# Redesigning a nanobody against a Chloroflexota nucleotidyltransferase domain

The target, a nucleotidyltransferase domain-containing protein from Chloroflexota: MPNQTVQQAIQMMVERLVARFDPEQIILFGSQARESANPASDVDLLVIMPFSGSKRAKQLEMRVALRDITIPKDIILATPDEVTRRRDIVGTIIRPALREGKVLYARSPE

The starting nanobody, numbered sequentially along its chain: DVQLQASGGGSVQAGGSLRLSCVASQNISNLPVLGWYRQVPGSQRERVALIFRSSIGYAGSVEGRFTISRDNAKNSIYLQMNNLKPEDSAVYYCRAANYNNYWGQGTQVTVSS

Here is the predicted structure of the unmutated complex.
């Protein structure tokens, strides 16, 4: 488990991302999701949501929204369709995030 | 089950203001998600404003003009809408959620130029 300071930062990031972007899911992956995590490891978040327009612009909006949270972090945005297409493709970021990640937030079903 | 009743819609001229209210049938203080969404015919419902626990967020098109708030004592969620534009015309729906989603019936906002 992440230490208390990293856990607090992850909670802040999740709460802010949910309120500002209304995603379907947020998944913690990478080293912070594995038993090999240490406090200096980056926080890797996969944010799953539909969006129109530029993925790059939307990811920038998310990075700007979190800029005051100074821990090292990486925000990866994917649509639900991308997740479906890529979940079993070796070499993508999405596949290991789904297999090894920890779901931090999931929207209630409609 | 939580039932939500939305009100406060109406017709206004561009630049005007409206305040939407949403009254819940039960205590909302422990619900982590409270929000306002809007929908024009033929489009999907879009997020306008959302409270998730301690965080508040707005759609970019309304930021600075709209304010979401809550009054737990009255089991109510509000949307203050200022400097309204014709593109804000839509049916506005309030939302409350935990493991379940609860939606209000909608209230029409019409902004004329």
């Amino acid at each position: 488990m992440p230490n208390q300071t990293v856990q607090q930062a992850i909670q802040m990031m999740v709460e802010r991302l949910v309120a500002r972007f209304d995603p379907e899911q947020i998944i913690l992956f990478g080293s912070q999701a594995r038993e090999s995590a240490n406090p200096a490891s980056d926080v890797d978040l996969l944010v799953i949501m539909p969006f129109s327009g530029s993925k790059r612009a939307k990811q920038l909006e998310m990075r700007v929204a979190l800029r005051d949270i100074t821990i090292p972090k990486d925000i990866i945005l994917a649509t639900p369709d991308e997740v479906t297409r890529r979940r079993d493709i070796v070499g993508t970021i999405i596949r290991p995030a789904l297999r090894e990640g920890k779901v931090l937030y999931a929207r209630s079903p409609e | 089950d939580v039932q939500l009743q939305a009100s406060g819609g109406g017709s206004v001229q561009a630049g005007g203001s409206l305040r939407l209210s949403c009254v819940a049938s039960q205590n909302i203080s422990n619900l982590p998600v409270l929000g306002w969404y809007r929908q024009v015919p033929g489009s999907q419902r879009e997020r306008v404003a959302l409270i998730f626990r301690s965080s508040i967020g707005y759609a970019g098109s309304v930021e600075g003009r709209f304010t979401i708030s809550r009054d737990n004592a009255k089991n109510s969620i509000y949307l203050q809408m200022n400097n309204l534009k014709p593109e804000d015309s839509a049916v506005y729906y309030c939302r409350a959620a935990n493991y379940n989603n609860y939606w209000g019936q909608g209230t029409q906002v019409t902004v004329s130029s």

Every structure here, and every gain, loss or tie in binding, was a computational estimate rather than a measurement.

## CDR2 and the target helix

In the first step, with Phe52→Tyr in place in the nanobody's CDR2 loop, predicted binding was stronger than for the starting design. Both rings rested against Glu15, Val18 and Ala19 on a target helix and Tyr105 on a strand. The added hydroxyl made no new hydrogen bond to the target, so the contacts left the gain unexplained. This variant became the parent sequence, the one the next swap was built on and compared with.

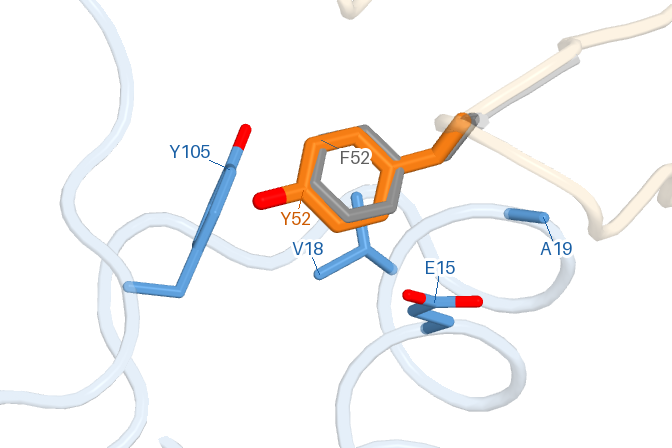
Phe52→Tyr beside Glu15, Val18, Ala19 and Tyr105, with the old side chain in gray, the new one in orange and target residues in blue. Here and below, any dashes link polar atoms that lie close in one sampled model; a bond that most other predictions lack is treated as absent in the text.

## CDR3 and the target's tail

The Asn101→Thr variant, altered in CDR3, was predicted to gain a great deal of affinity. Asparagine had hydrogen-bonded to the target's Ser108 backbone and to Glu110. Threonine bonded to the backbones of both Ser108 and Pro109, added a main-chain-to-main-chain bond with Pro109, and lay against Glu110, as did the nanobody's Trp103. Its short, hydroxyl-bearing side chain probably let the two chains sit closely together. Thr101 was carried forward.

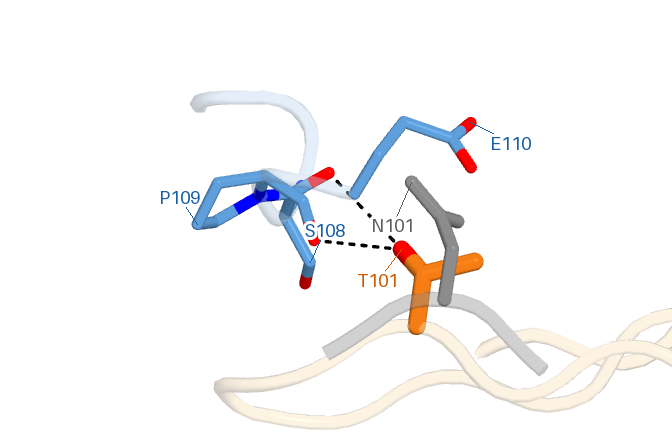
Asn101→Thr with target residues Ser108, Pro109 and Glu110.

## CDR2 around Glu15

Making Tyr52→His and Arg53→Tyr together left computed binding much weaker. Tyr52 had covered the patch around the target's Val18 and Ala19, and Arg53 had leaned on Glu15, but the variant could not be placed reliably on the target. Either a smaller, more polar ring or the loss of a positive charge near Glu15 might have been responsible. Neither swap was kept.

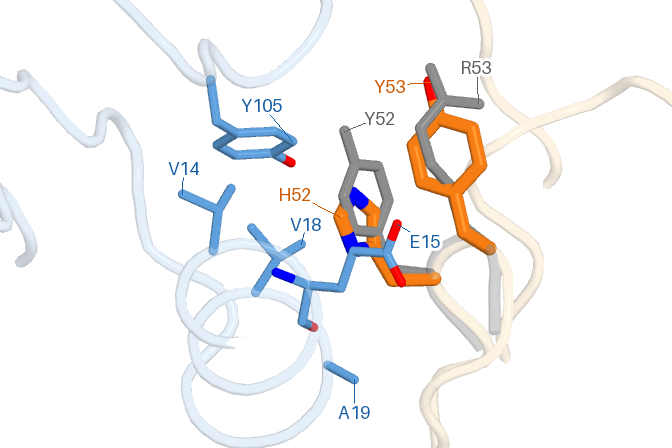
Tyr52→His and Arg53→Tyr overlaid on the parent's pose, near the target's Val14, Glu15, Val18, Ala19 and Tyr105.

With Ser55→Glu, binding was expected to be far weaker than for the parent sequence. Serine had sat against the target's Glu15, whereas the variant had no trustworthy binding mode. A longer, negatively charged side chain next to that glutamate plausibly brought both crowding and repulsion. Serine stayed.

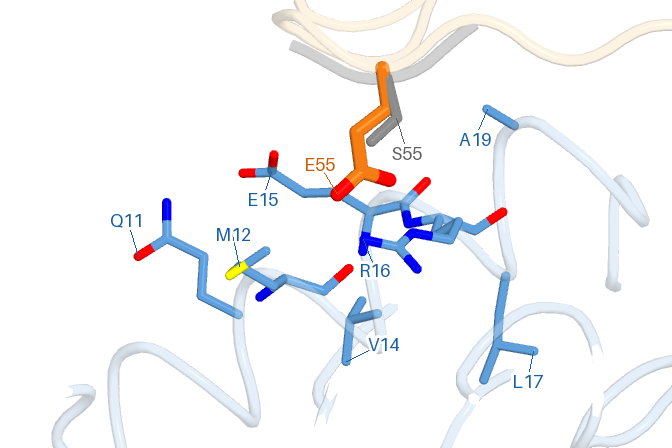
Ser55→Glu overlaid on the parent's pose, with the target's Gln11, Met12, Glu15, Arg16, Ala19 and their neighbors.

The Ser55→Gly variant also lost much of its predicted affinity and was dropped. Again the position of the nanobody was uncertain, although glycine brings neither bulk nor charge. Removing the side chain may have sacrificed the contact with Glu15 or made CDR2 too flexible.

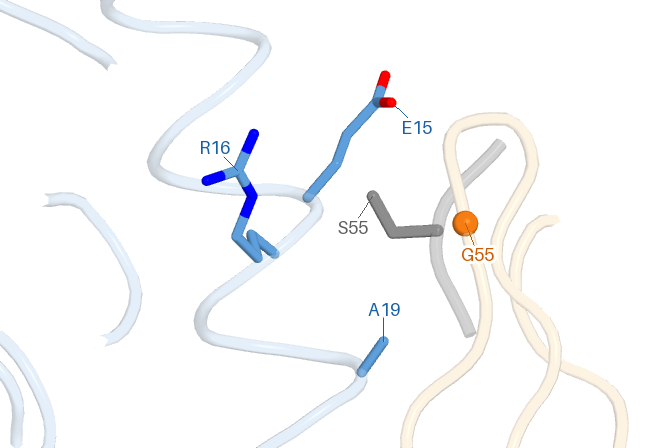
Ser55→Gly overlaid on the parent's pose, beside the target's Glu15, Arg16 and Ala19.

## CDR3 near Pro109 and Glu110

The pair Tyr99→Ser and Asn100→Arg made modelled binding stronger. Both original residues had only grazed the target's Ser108 and Pro109, and Ser99 did the same. Arg100, however, hydrogen-bonded to the backbone of Glu110, while Thr101 gave up one of its bonds to the Pro109 backbone. Arginine's long reach offered a plausible explanation, but neither swap was tested alone, so the credit belonged to the pair. Both entered the parent sequence.

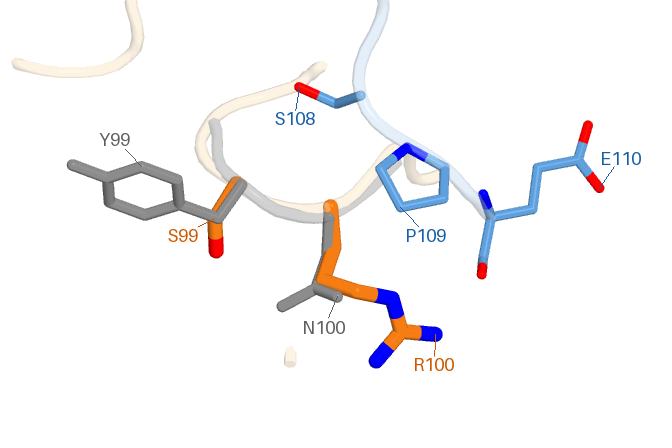
Tyr99→Ser and Asn100→Arg with the target's Ser108, Pro109 and Glu110.

## The helix face, from Glu15 to Asp22

With Ser54→His and Ser55→Lys in place, predicted binding fell far below the parent's. Ser54 had hydrogen-bonded to the target's Glu15, but histidine found no lasting contact. Lys55 still touched Glu15, yet brought its positive charge close to the target's Arg16. Over in CDR3, Arg100 lost its bond to Glu110. The lost bonds and the repulsion could all have contributed, and the pair was discarded.

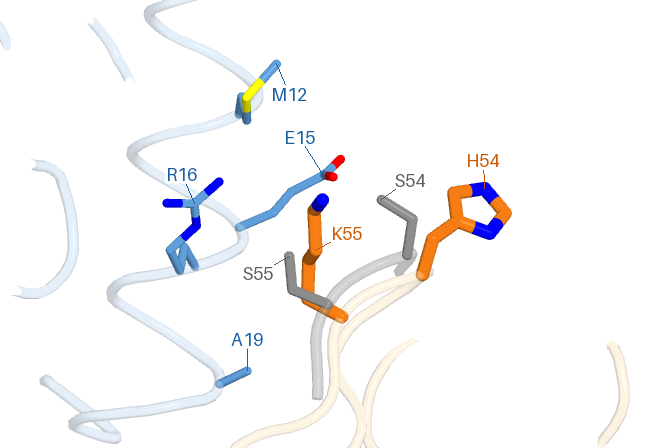
Ser54→His and Ser55→Lys near the target's Met12, Glu15, Arg16 and Ala19.

The variant combining Tyr52→Phe with Thr101→Ser was computed to lose affinity. Phenylalanine touched the same target residues as tyrosine. Ser101 preserved the hydrogen bonds to Ser108 and Pro109 but no longer lay against Glu110, and Arg100's bond there also disappeared. The loss agreed with the first step's preference for tyrosine, though this pair could not show how much each swap cost. The parent sequence stood.

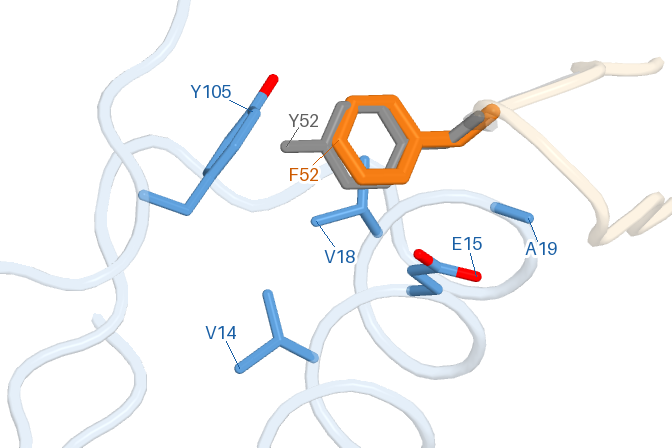
Tyr52→Phe beside the target's Val14, Glu15, Val18, Ala19 and Tyr105.

Tyr52→Arg weakened predicted binding sharply and was not kept. The tyrosine ring had spanned Glu15, Val18, Ala19 and Tyr105, while the arginine variant yielded no dependable complex. Despite the nearby glutamate, a flexible, charged chain was probably a poor cover for this largely nonpolar patch.

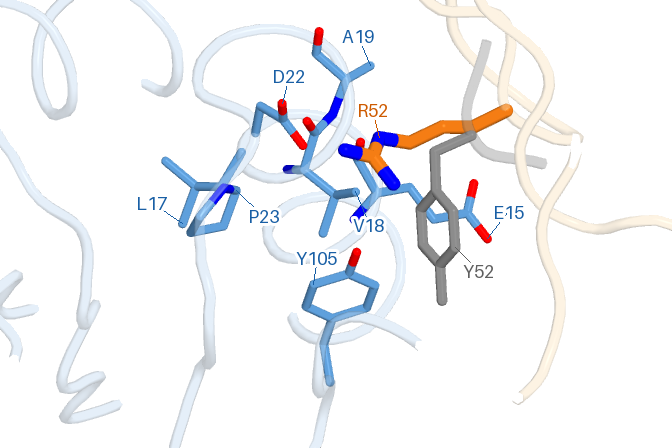
Tyr52→Arg overlaid on the parent's pose, with the target's Glu15, Val18, Ala19, Asp22, Tyr105 and nearby residues.

With Leu50→Val, also in CDR2, modelled binding was much weaker than the parent's. Leucine had reached the target's Val18, Ala19 and Asp22, but valine, one carbon shorter, reached only Ala19. Arg100's bond to Glu110 went too. Hydrophobic character apparently was not enough without leucine's length, and Leu50 remained.

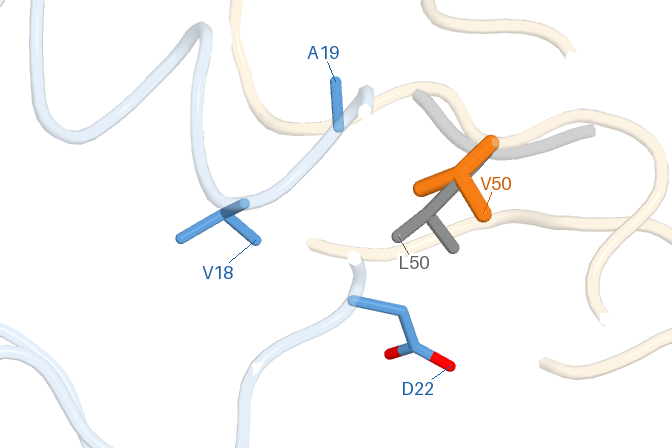
Leu50→Val against the target's Val18, Ala19 and Asp22.

The Tyr52→Trp variant suffered a large drop in expected affinity and was set aside. No convincing arrangement on the target replaced the one in which tyrosine had covered Val18, Ala19 and their neighbors. Tryptophan is aromatic too, but its fused rings may have been too broad for the space.

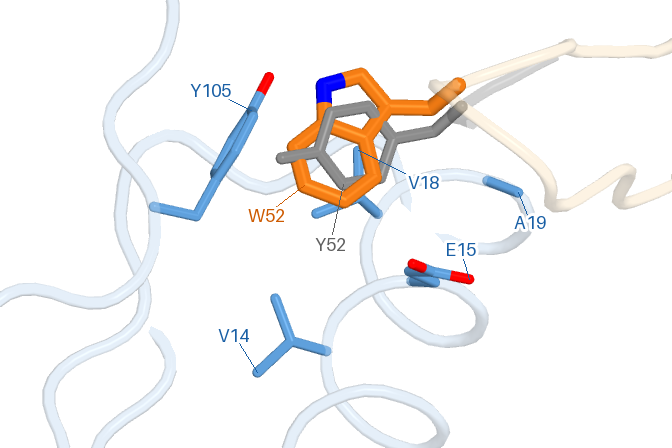
Tyr52→Trp near the target's Val14, Glu15, Val18, Ala19 and Tyr105.

## Both loops, along the helix and the tail

Ser55→Arg together with Thr101→Ser made computed binding far weaker. Like lysine before it, Arg55 touched the target's Glu15 but came close to the similarly charged Arg16. Ser54 lost its hydrogen bond to Glu15, and Arg100 lost its bond to Glu110. This time Ser101 retained all of threonine's contacts, which suggested trouble in CDR2 without proving it. Neither swap went forward.

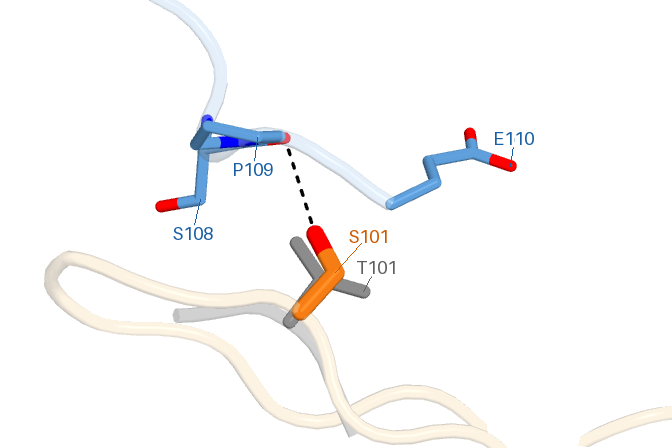
Thr101→Ser with the target's Ser108, Pro109 and Glu110.

With Tyr52→His on its own, predicted binding was again much weaker than the parent's. Histidine still touched Glu15, Val18, Ala19 and Tyr105, so the contacts did not reveal why. Its smaller, more polar ring may have covered them less well. This swap could have accounted for the earlier loss alongside Arg53→Tyr, leaving the effect of that partner unknown. Tyrosine was retained.

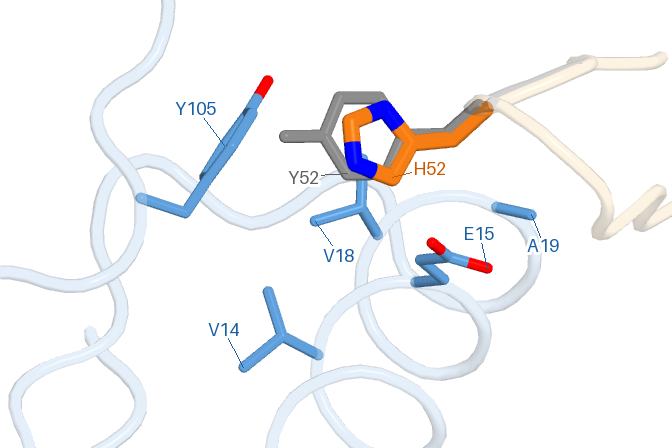
Tyr52→His beside the target's Val14, Glu15, Val18, Ala19 and Tyr105.

The Ser99→Lys variant was predicted to keep roughly the parent's affinity. Lysine, like serine, merely brushed the target's Ser108 and Pro109. This CDR3 position seemed peripheral enough to accept extra length and charge, but with nothing gained, Ser99 stayed.

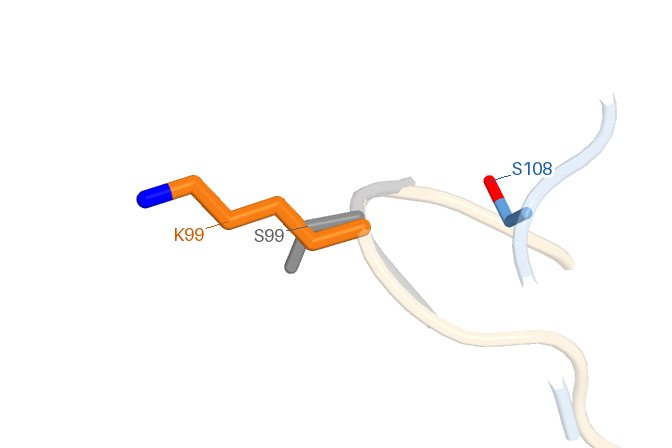
Ser99→Lys near the target's Ser108.

Combining Ser55→Tyr and Arg100→Tyr made modelled binding much weaker. Tyr55 spread beyond Glu15 to the target's Met12 and Arg16, but Ser54's hydrogen bond to Glu15 vanished. Tyr100 rested on Pro109 in place of arginine's bond to the Glu110 backbone. The added ring contacts apparently did not make up for the lost polar ones, and both swaps were dropped.

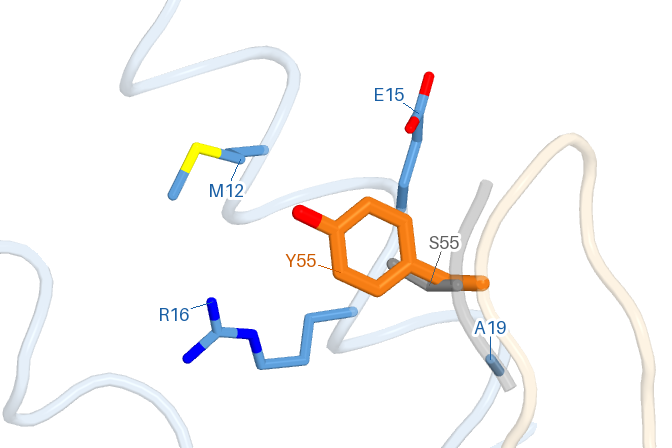
Ser55→Tyr against the target's Met12, Glu15, Arg16 and Ala19.

With Ser55→Ala and Thr101→Leu in place, expected binding was far weaker than for the parent. Alanine kept serine's contact with Glu15. Leu101 touched Glu110 but lost the hydrogen bonds to Ser108 and Pro109. Elsewhere, the nanobody's Tyr37, Leu50 and Tyr52 lost their packing against Asp22, Val18 and Ala19, respectively. The whole interface seemed to have loosened, though the cause could not be pinned on either swap. The parent was unchanged.

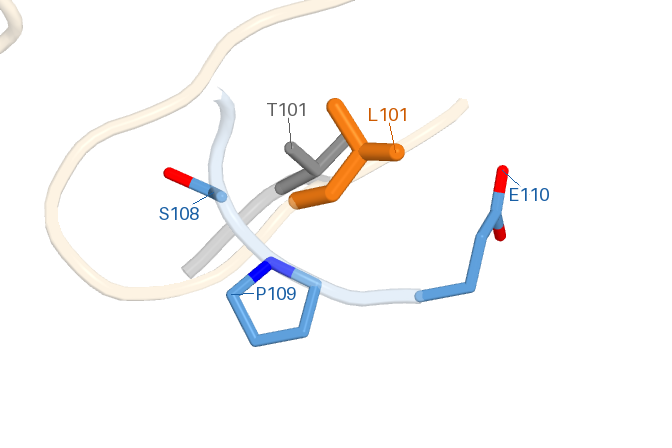
Thr101→Leu with the target's Ser108, Pro109 and Glu110.

The Thr101→Tyr variant lost a large amount of predicted affinity and was not adopted. Its ring lay along the target from Arg107 to Glu110, but threonine's hydrogen bonds to Ser108 and Pro109 were gone. The nanobody's Arg100 and Trp103 also lost their hold on Glu110. The bulky ring probably kept the tail from pairing closely with CDR3.

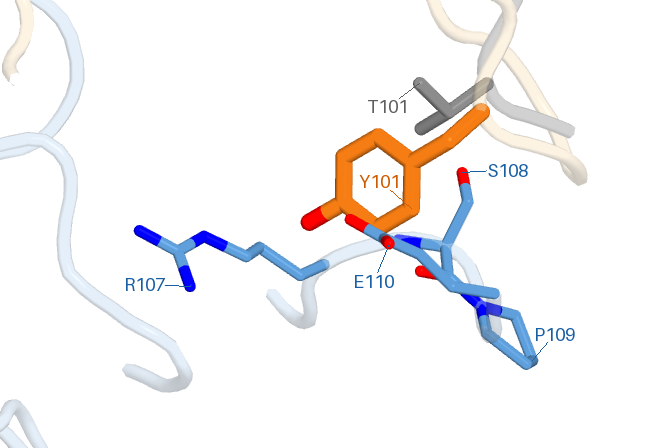
Thr101→Tyr along the target's Arg107, Ser108, Pro109 and Glu110.

## The whole interface

The best design overall carried Phe52→Tyr, Tyr99→Ser, Asn100→Arg and Asn101→Thr. It was predicted to bind far more strongly than the starting nanobody, with a confidently modelled interface.

Its sequence: DVQLQASGGGSVQAGGSLRLSCVASQNISNLPVLGWYRQVPGSQRERVALIYRSSIGYAGSVEGRFTISRDNAKNSIYLQMNNLKPEDSAVYYCRAANSRTYWGQGTQVTVSS

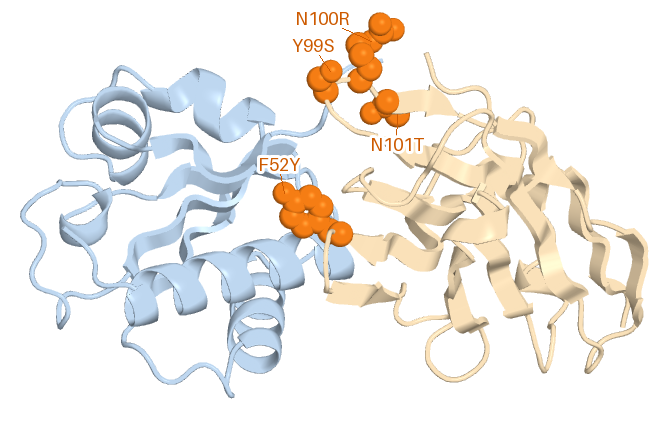
The final complex, with the target in pale blue, the nanobody in pale orange and the side chains that differ from the start as orange spheres.

Along the target helix, the predictions favored a closely fitted CDR2. Leucine at position 50 had the reach that valine lacked. Position 52 did best with tyrosine, followed by phenylalanine, while histidine, arginine and tryptophan were strongly disfavored. Beside the target's Glu15, the small hydroxyl side chains of Ser54 and Ser55 looked worth keeping. Every variant that replaced either fared much worse, although only glutamate and glycine at 55 were tested alone.

At the target's tail, the predictions favored hydrogen bonds to the backbone. Small, polar Thr101 bonded to Ser108 and Pro109, with Asn98 also bonding to Ser108, and Arg100 and Trp103 holding Glu110. Position 99 appeared more forgiving. The target's Asp22 was held by a hydrogen bond from the nanobody's Tyr37 and a salt bridge from Arg95, while Arg47 bonded to the Arg20 backbone, though none of these positions was varied.

The changes to avoid, by these estimates, were charge or bulk at 55, where Glu15 and Arg16 lay close enough to repel either sign, and large side chains at 101, which touched the tail but gave up the hydrogen bonds to it.